# A nanobody against a DUF3781 protein

The target is the DUF3781 domain-containing protein from Loigolactobacillus backii.

Target sequence: MLTQVTELGHCKGSEIKEYLQKKLSHISSLNSLKHEITNSVCYTLLVYNRINKKLKKAFTNHQIEDLVKACINDADSILKKGKNYYVNCSNPGISLTINANNYRVITANNLC

Starting nanobody, numbered sequentially along the chain: QVQLQESGGGLVQAGGSLRLSCAAAGRTLSRYAMGWFRQAPGKEREFVGTMRRFDGSTYYADSVKGRFIISRDNAKNTVYLQMNSLKPEDTAVYYCAAGAFSPTTAEWYAYWGQGTQVTVSS

Computed backbone of the complex, before any changes:
């Protein structure tokens, strides 16, 4: 969710339009990336146990896959850094690491 | 962001059937996993069943499996709990709940209805 308040009171009309177009483009790009990752994510057999261990939960494999999809679809940000996407979802406070080339879920961590 | 309201509770004889409704306002139910929970007097709230967010498949507690059926009507933005072969031990306040995904513990469901009473007499 974009929560940053920006100061538009001093901008000329063209600067305000450009600012709003950049905001809309970013939101559209994030939604497009969510769709791409959601349709492509995959899981190795070991990642289910790793995610449960990291989150200190006892979810079934199916519940883990649903959690991963929920975090991607509800993500506040998705950053590509090096070989990975880092998906940050403030509610429920989880970060996913996903390989950006083959979409393998690598791990999940509590954000706090 | 979504408001849930249960209805359809009441008094029913053992062996009977009852259908609960959970109507949603504010957001479409397809954006949520939809869970049903119940709480009998003096007991902790217990998971009944859930409909998964992304594929609509259902999962039930062992105590109700084969007797209860969750379904959804997208046109009415309503999820249902069909309760068949009711037993006195099914007597409880029934709650619908909405969350991002569908675990069996209440902490993962963010939105709740007010509850509806079901009483099964022998």
């Amino acid at each position: 969710m974009l929560t940053q308040v920006t100061e538009l009171g001093h901008c000329k009309g063209s600067e305000i339009k450009e600012y709003l177009q950049k905001k809309l483009s970013h939101i559209s790009s994030l939604n497009s990336l969510k769709h791409e990752i959601t349709n492509s994510v995959c899981y190795t057999l070991l990642v289910y146990n790793r995610i449960n261990k990291k989150l200190k939960k006892a979810f079934t494999n199916h519940q883990i896959e649903d959690l991963v999809k929920a975090c991607i679809n509800d993500a506040d940000s998705i950053l590509k850094k090096g070989k990975n996407y880092y998906v940050n979802c403030s509610n429920p406070g989880i970060s996913l690491t996903i390989n950006a080339n083959n979409y393998r879920v690598i791990t999940a961590n509590n954000l706090c | 962001q979504v408001q849930l309201q249960e209805s359809g509770g009441g008094l029913v004889q053992a062996g009977g059937s009852l259908r609960l409704s959970c109507a949603a306002a504010g957001r479409t139910l397809s954006r949520y996993a939809m869970g049903w929970f119940r709480q009998a007097p003096g007991k902790e709230r217990e998971f009944v069943g859930t409909m998964r967010r992304f594929d609509g498949s259902t999962y039930y507690a062992d105590s109700v499996k084969g007797r209860f059926i969750i379904s959804r009507d997208n046109a009415k933005n309503t999820v249902y709990l069909q309760m068949n072969s009711l037993k006195p031990e099914d007597t409880a306040v029934y709650y619908c709940a909405a969350g991002a995904f569908s675990p069996t513990t209440a902490e993962w469901y963010a939105y709740w209805g007010q509850g509806t009473q079901v009483t099964v007499s022998s």

All structures and binding effects here come from computation, not from measurement.

## CDR2 and the helical face

Trial 1 makes F54→L + P103→D in the nanobody, and predicted binding is sharply reduced. In the starting design, our template, F54 of CDR2 lies against the target's helical K69, A70 and N73, while P103 of CDR3 rests on target F59. The variant has no reliable pose. Losing a broad ring could be responsible, as could putting a charge beside a hydrophobic residue.

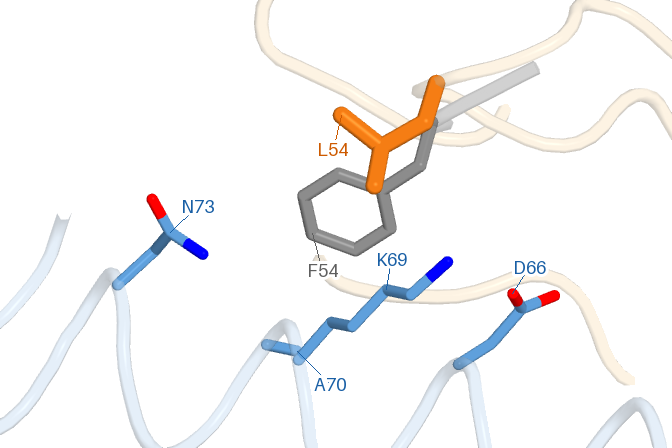
F54→L laid onto the template's pose near target D66, K69, A70 and N73, with the old side chain gray, the new one orange and target residues blue. Dashes in these pictures mark polar contacts in a single prediction; the discussion ignores those that don't recur across predictions.

Trial 2, R52→E + R53→N + F101→Y, also greatly reduces predicted binding. The template's R52 hydrogen-bonds to target H62 and forms a salt bridge with D66, R53 pairs with target D74, and F101 covers target F59, D66 and L67. The variant cannot be placed with confidence, plausibly because both positive charges are gone and a glutamate would now face D66.

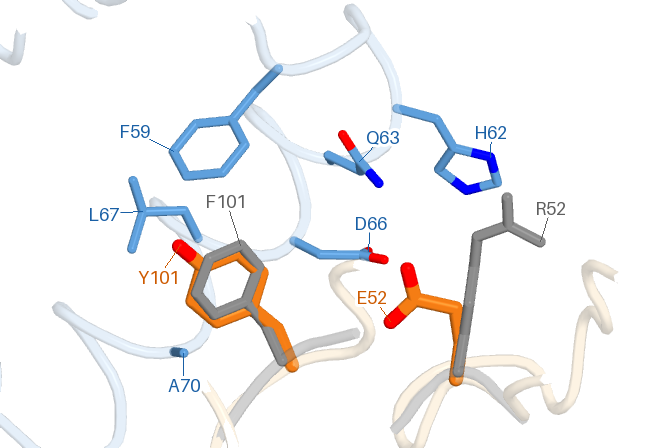
F101→Y and R52→E laid onto the template's pose near target F59, H62, D66 and L67.

With R52→Y + F54→S in trial 3, predicted binding is reduced. The tyrosine lies along target H62, Q63 and D66, and the serine hydrogen-bonds to D66. Nanobody R53, S57 and S102 gain hydrogen bonds too. These apparently fail to repay the loss of the arginine's salt bridge and the ring's contact with target A70 and N73.

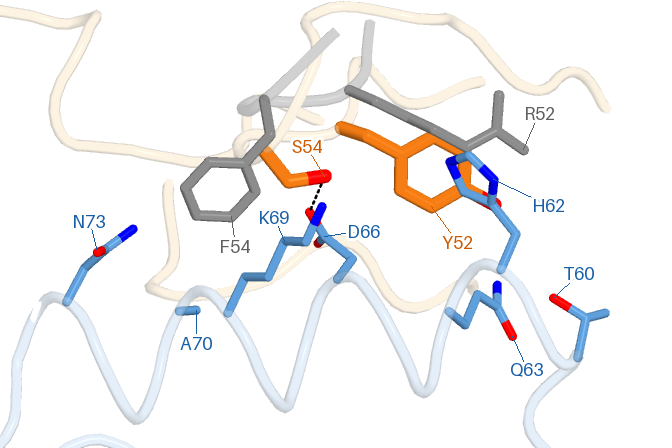
F54→S and R52→Y with target H62, Q63, D66, K69, A70 and N73.

## The margin near Q63 and the patch at F59

Trial 4 tries T28→A + T104→G and leaves predicted binding essentially unchanged, so the template stays. Position 28 in CDR1 has no lasting contact either way, and T104 only grazes target Q63. The hydrogen bond from nanobody R52 to target H62 also disappears, which suggests it is worth little.

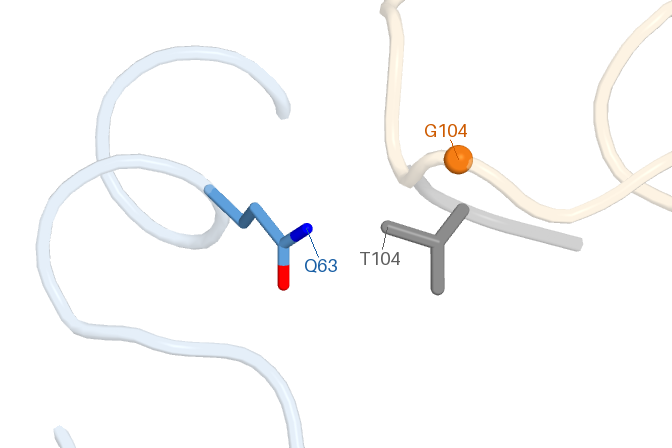
T104→G beside target Q63.

In trial 5, R52→K + R53→N + T104→Q reduces predicted binding steeply. No dependable pose emerges. Lysine keeps the charge at 52, though without arginine's flat, branched tip, and asparagine cannot replace the salt bridge to target D74. R53→N also appeared in trial 2, making it a suspect, although never tested alone.

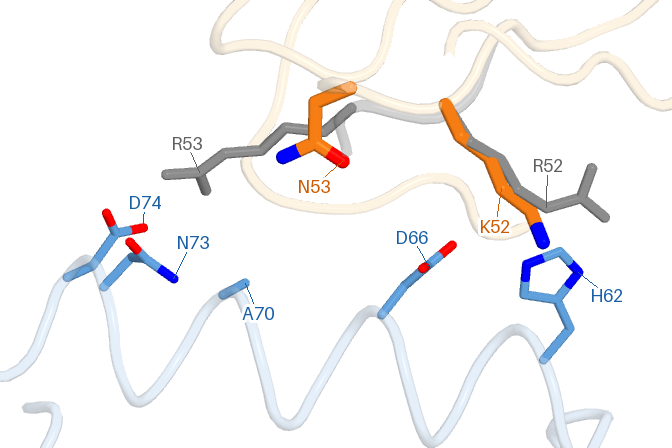
R52→K and R53→N laid onto the template's pose near target H62, D66 and D74.

Trial 6 combines D55→T + F101→G + T104→V, and predicted binding is much reduced. The model again finds no convincing placement. Since nanobody D55 and T104 hardly engage the target, the likeliest cause is the glycine, which would leave the hydrophobic patch at target F59 and L67 uncovered.

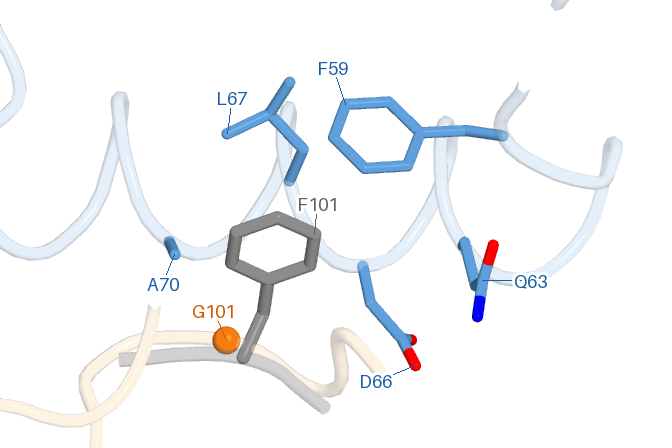
F101→G laid onto the template's pose near target F59, D66 and L67.

## Around D66 and Q63

Trial 7 brings R52→S + A106→T + A110→K, and predicted binding is improved, making this the new template. Serine replaces the salt bridge to target D66 with a short-range hydrogen bond. Nanobody F54 now touches D66 as well, and D55 hydrogen-bonds to target H62, despite coming close to the like charge of D66. The smaller residue may let CDR2 sit closer to the helix. T106 makes no stable contact and K110 just brushes target N91, but either could contribute.

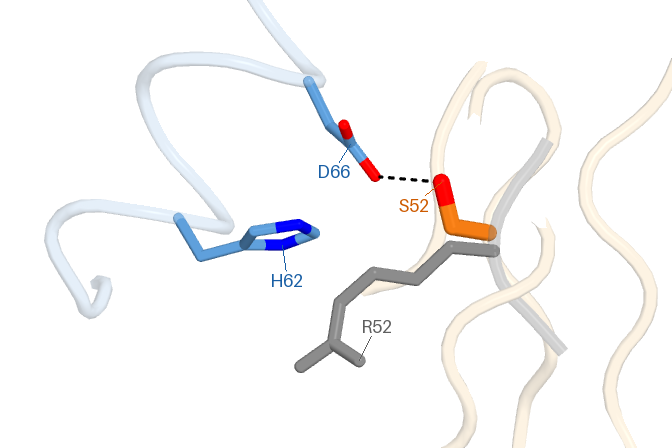
R52→S with target H62 and D66.

Y59→P + P103→K, in trial 8, brings a large reduction in predicted binding. Nanobody Y59 has no persistent contact and P103 only skims target F59 and Q63, so lost contacts hardly explain why the pose becomes uncertain. Proline could disturb the strand leaving CDR2, or lysine could be too long for its place.

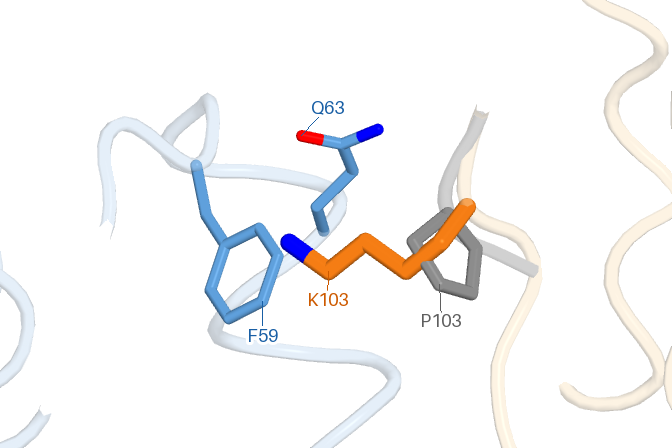
P103→K laid onto the template's pose near target F59 and Q63.

Trial 9 tests S52→R + G99→P + P103→T, and predicted binding is heavily reduced. There is no trustworthy pose to inspect. The serine's bond to target D66 is removed, but arginine was accommodated here at the start. G99 makes no steady contact, yet replacing flexible glycine with proline at the base of CDR3 could distort the whole loop.

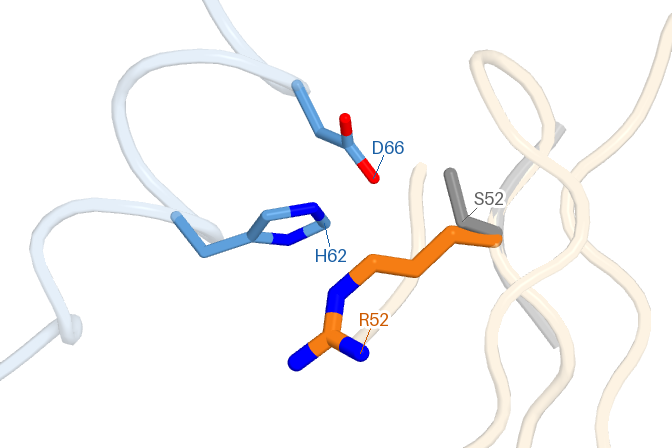
S52→R laid onto the template's pose near target H62 and D66.

Trial 10, Y59→I + P103→T, improves predicted binding, and both changes enter the template. The isoleucine settles against target Q63, a contact the tyrosine did not hold. Threonine at 103 touches target F59 and Q63 as lightly as proline did, but neighbouring S102 gains a hydrogen bond to target D66, perhaps because the backbone is freer. P103→T is therefore unlikely to account for trial 9 by itself.

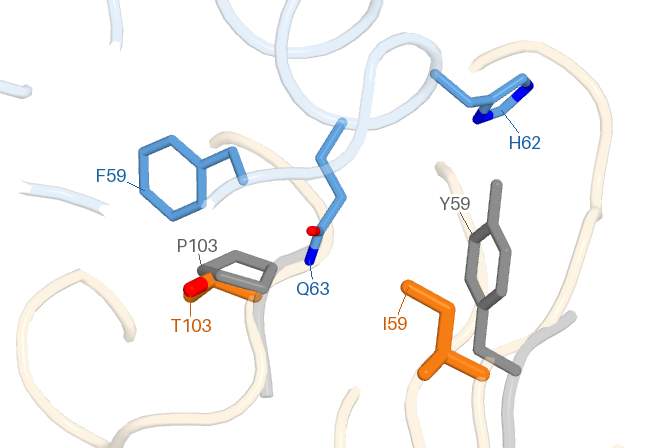
P103→T and Y59→I with target F59, H62 and Q63.

## The edge at D74 and the aromatic contacts

For trial 11 the changes are A100→K + K110→A, and predicted binding is reduced. A100 sits in light contact with target A70, D74 and P92. Its replacement forms a salt bridge with D74, while position 110 loses its faint touch on target N91. Nanobody R53 already pairs with D74, so another positive charge may add little, or K110 may matter more than its contacts suggest.

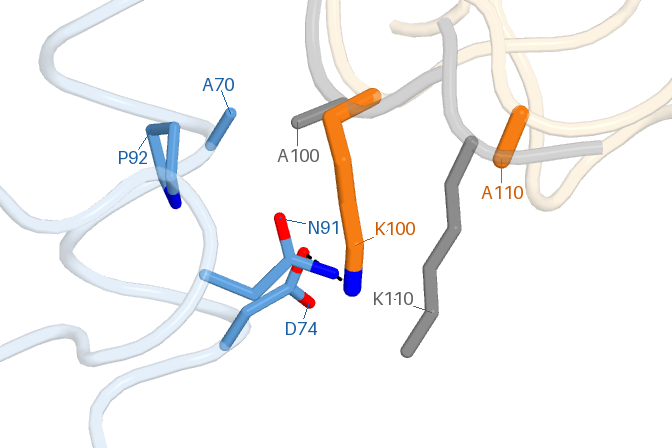
A100→K and K110→A with target A70, D74, N91 and P92.

Trial 12 introduces S57→Y + F101→I, which reduces predicted binding. The tyrosine makes fuller contact with target H62 than the serine did, and nanobody T103 leans on target F59. Isoleucine still reaches target F59 and L67 but no longer D66, and nanobody S102 loses a hydrogen bond to that aspartate. A branched side chain seems a poorer fit than the flat ring.

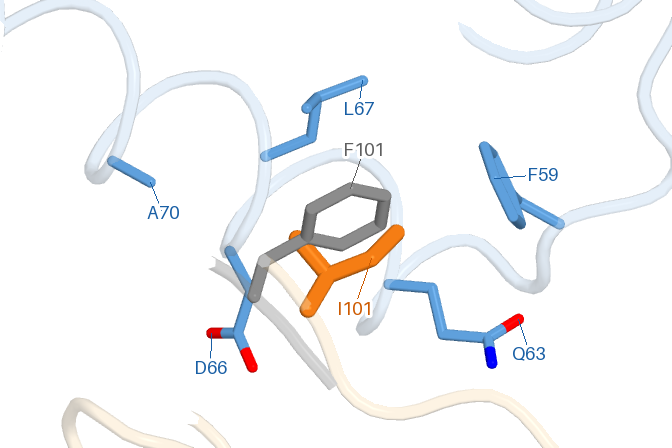
F101→I with target F59, Q63, D66 and L67.

In trial 13, S52→Y + F54→W + F101→L leaves predicted binding strongly reduced. The pose shifts. Tyrosine spreads over target H62, Q63 and D66 without the serine's hydrogen bond, tryptophan trades D66 and A70 for N73, and leucine trades D66 for Q63. Nanobody A100 gains contact with target P92, but I59 leaves Q63 and S102 loses a bond to D66. The added bulk in CDR2 may be levering the nanobody out of position.

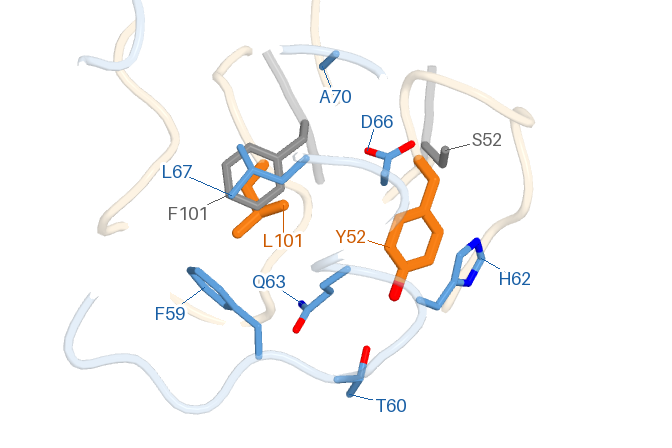
F101→L and S52→Y with target F59, H62, Q63, D66 and L67.

Trial 14 makes S52→Y + F101→W + T104→L, with predicted binding again far reduced. Y52 lies as in the previous trial, and L104 remains marginal. W101 reaches target P92 but gives up target F59, which suggests that a larger ring does not fit the same way. Nanobody F54 moves from D66 toward N73, and I59 loses Q63. A new backbone bond from S102 to D66, and relief of the repulsion at nanobody D55, do not appear to compensate.

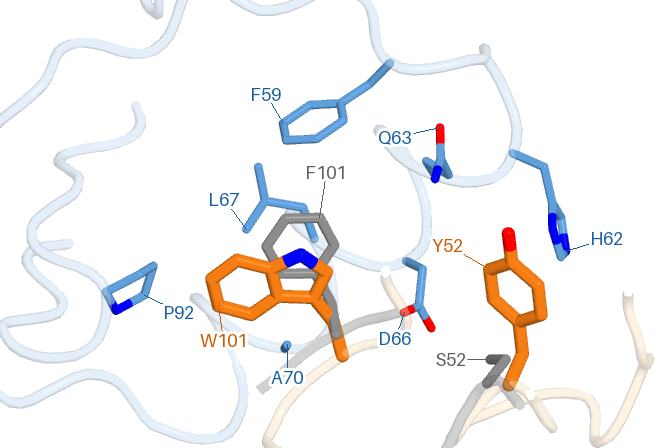
F101→W and S52→Y with target F59, H62, D66, L67 and P92.

## The target's loops and the CDR3 rim

F54→L + W108→Y in trial 15 markedly reduces predicted binding. Leucine keeps target K69 and adds N73, but loses D66 and A70. W108 spans target loop residues F59, P92 and I94, whereas tyrosine exchanges I94 for K57. Nanobody A100 gains contact with P92. Both replacements are smaller and probably cover less hydrophobic surface, though their effects cannot be separated.

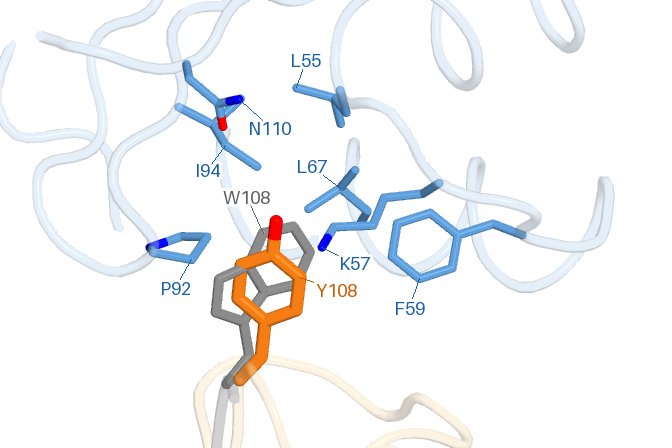
W108→Y with target K57, F59, P92 and I94.

Trial 16 is S57→F + S102→R + E107→Y, and predicted binding is reduced by a wide margin. Nanobody S57 only brushes target H62, but S102 hydrogen-bonds to target Q63 and D66, and E107 forms a salt bridge with target K57. The variant yields no credible pose. Arginine might seem to suit D66, but it probably lacks room in the serine's place, and tyrosine cannot supply the glutamate's charge.

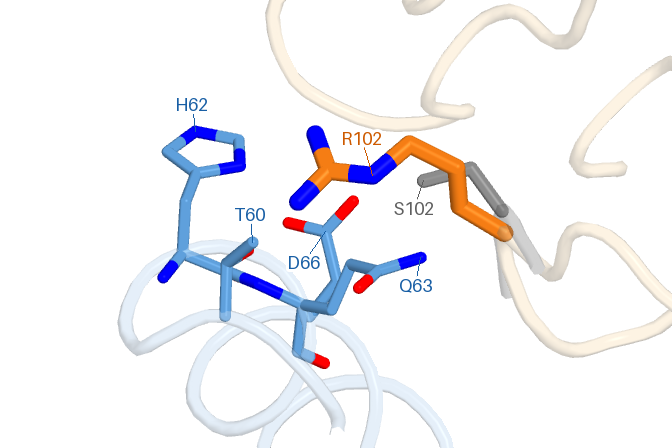
S102→R laid onto the template's pose near target H62, Q63 and D66.

## Position 54 and the supporting residues

With F54→H + T103→P, trial 17 shows severely reduced predicted binding. The pose is unreliable. Earlier templates carried proline at 103, so its return seems unlikely to explain the whole loss. Histidine keeps a ring at 54, but a smaller, more polar one may be a poor partner for target A70 and the aliphatic stem of K69.

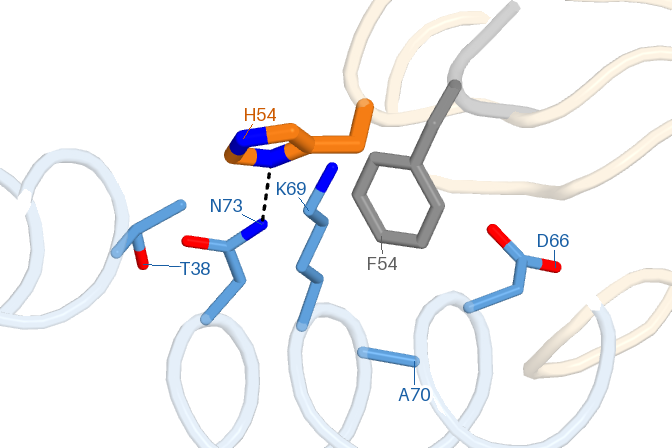
F54→H with target D66, K69, A70 and N73.

Trial 18 makes L29→I + G99→A. Predicted binding is improved, and the pair joins the template. Neither position holds a steady target contact before or after. Nanobody S102 gains a backbone hydrogen bond to target D66, while W108 loses contact with target I94. The effect looks indirect: alanine may steady the base of CDR3, or isoleucine may adjust the packing beneath CDR1.

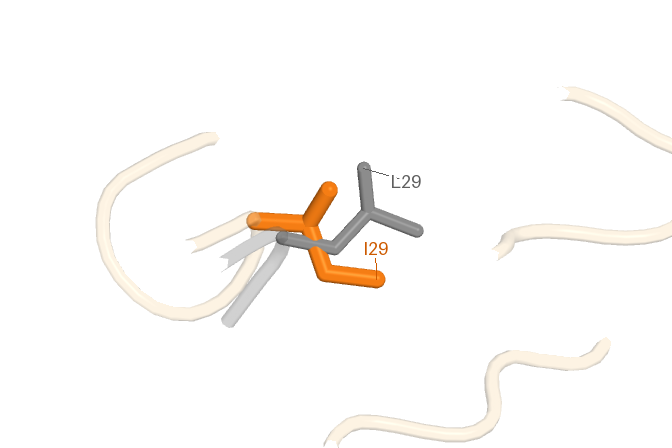
L29→I, with no target residue close enough to draw.

In trial 19, F54→G + D55→Y + I59→F greatly reduces predicted binding. These changes strip the ring from target K69 and A70, remove the aspartate that hydrogen-bonds to target H62, and enlarge the residue against target Q63. No pose is well supported, so any benefit from removing the charge near target D66 remains unseen.

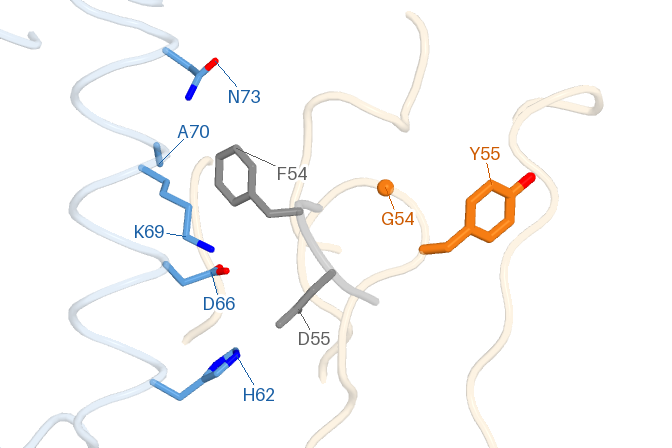
F54→G and D55→Y laid onto the template's pose near target H62, D66, K69 and A70.

## The whole interface

The best design is the template from trial 18, carrying L29→I + R52→S + Y59→I + G99→A + P103→T + A106→T + A110→K. Its predicted binding is greatly improved over the start, and its interface is modelled with confidence.

Final nanobody: QVQLQESGGGLVQAGGSLRLSCAAAGRTISRYAMGWFRQAPGKEREFVGTMSRFDGSTIYADSVKGRFIISRDNAKNTVYLQMNSLKPEDTAVYYCAAAAFSTTTTEWYKYWGQGTQVTVSS

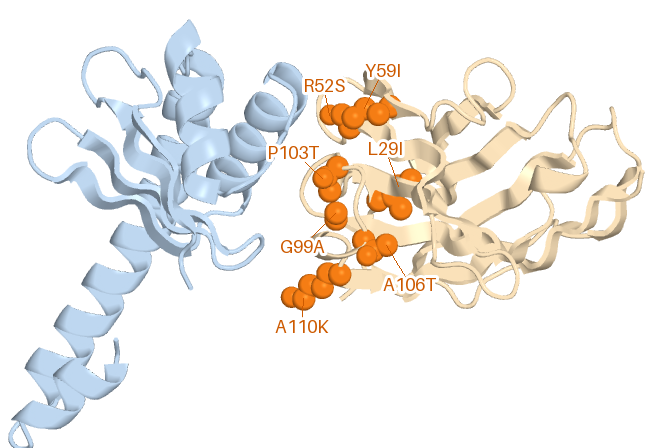
The final complex, with the target pale blue, the nanobody pale orange and the side chains that differ from the start as orange spheres.

The predictions favor aromatic cover for this target's hydrophobic surfaces. Nanobody F101 lies over target F59, D66, L67 and P92, F54 over K69 and A70, and W108 over K57, F59 and P92. Every variant replacing one of these rings has reduced predicted binding, though always alongside other changes.

Around target D66, they favor small hydrogen-bonding side chains, namely serines at nanobody positions 52 and 102. Nearby, nanobody D55 bonds to target H62 and I59 supplies a compact hydrophobic contact with Q63. Complementary charges belong at the edges, with nanobody R53 facing target D74 and E107 facing target K57. The favored design also has alanines at 99 and 100 and threonine at 103.

The changes to avoid, by these predictions, are bulk at 52 or 102, resizing the aromatic residues, removing the edge charges, charging 100 or 103, and probably proline at 59 or 99. An added salt bridge or hydrogen bond does not reliably improve predicted binding, and the fit of the surrounding loop appears to matter as much.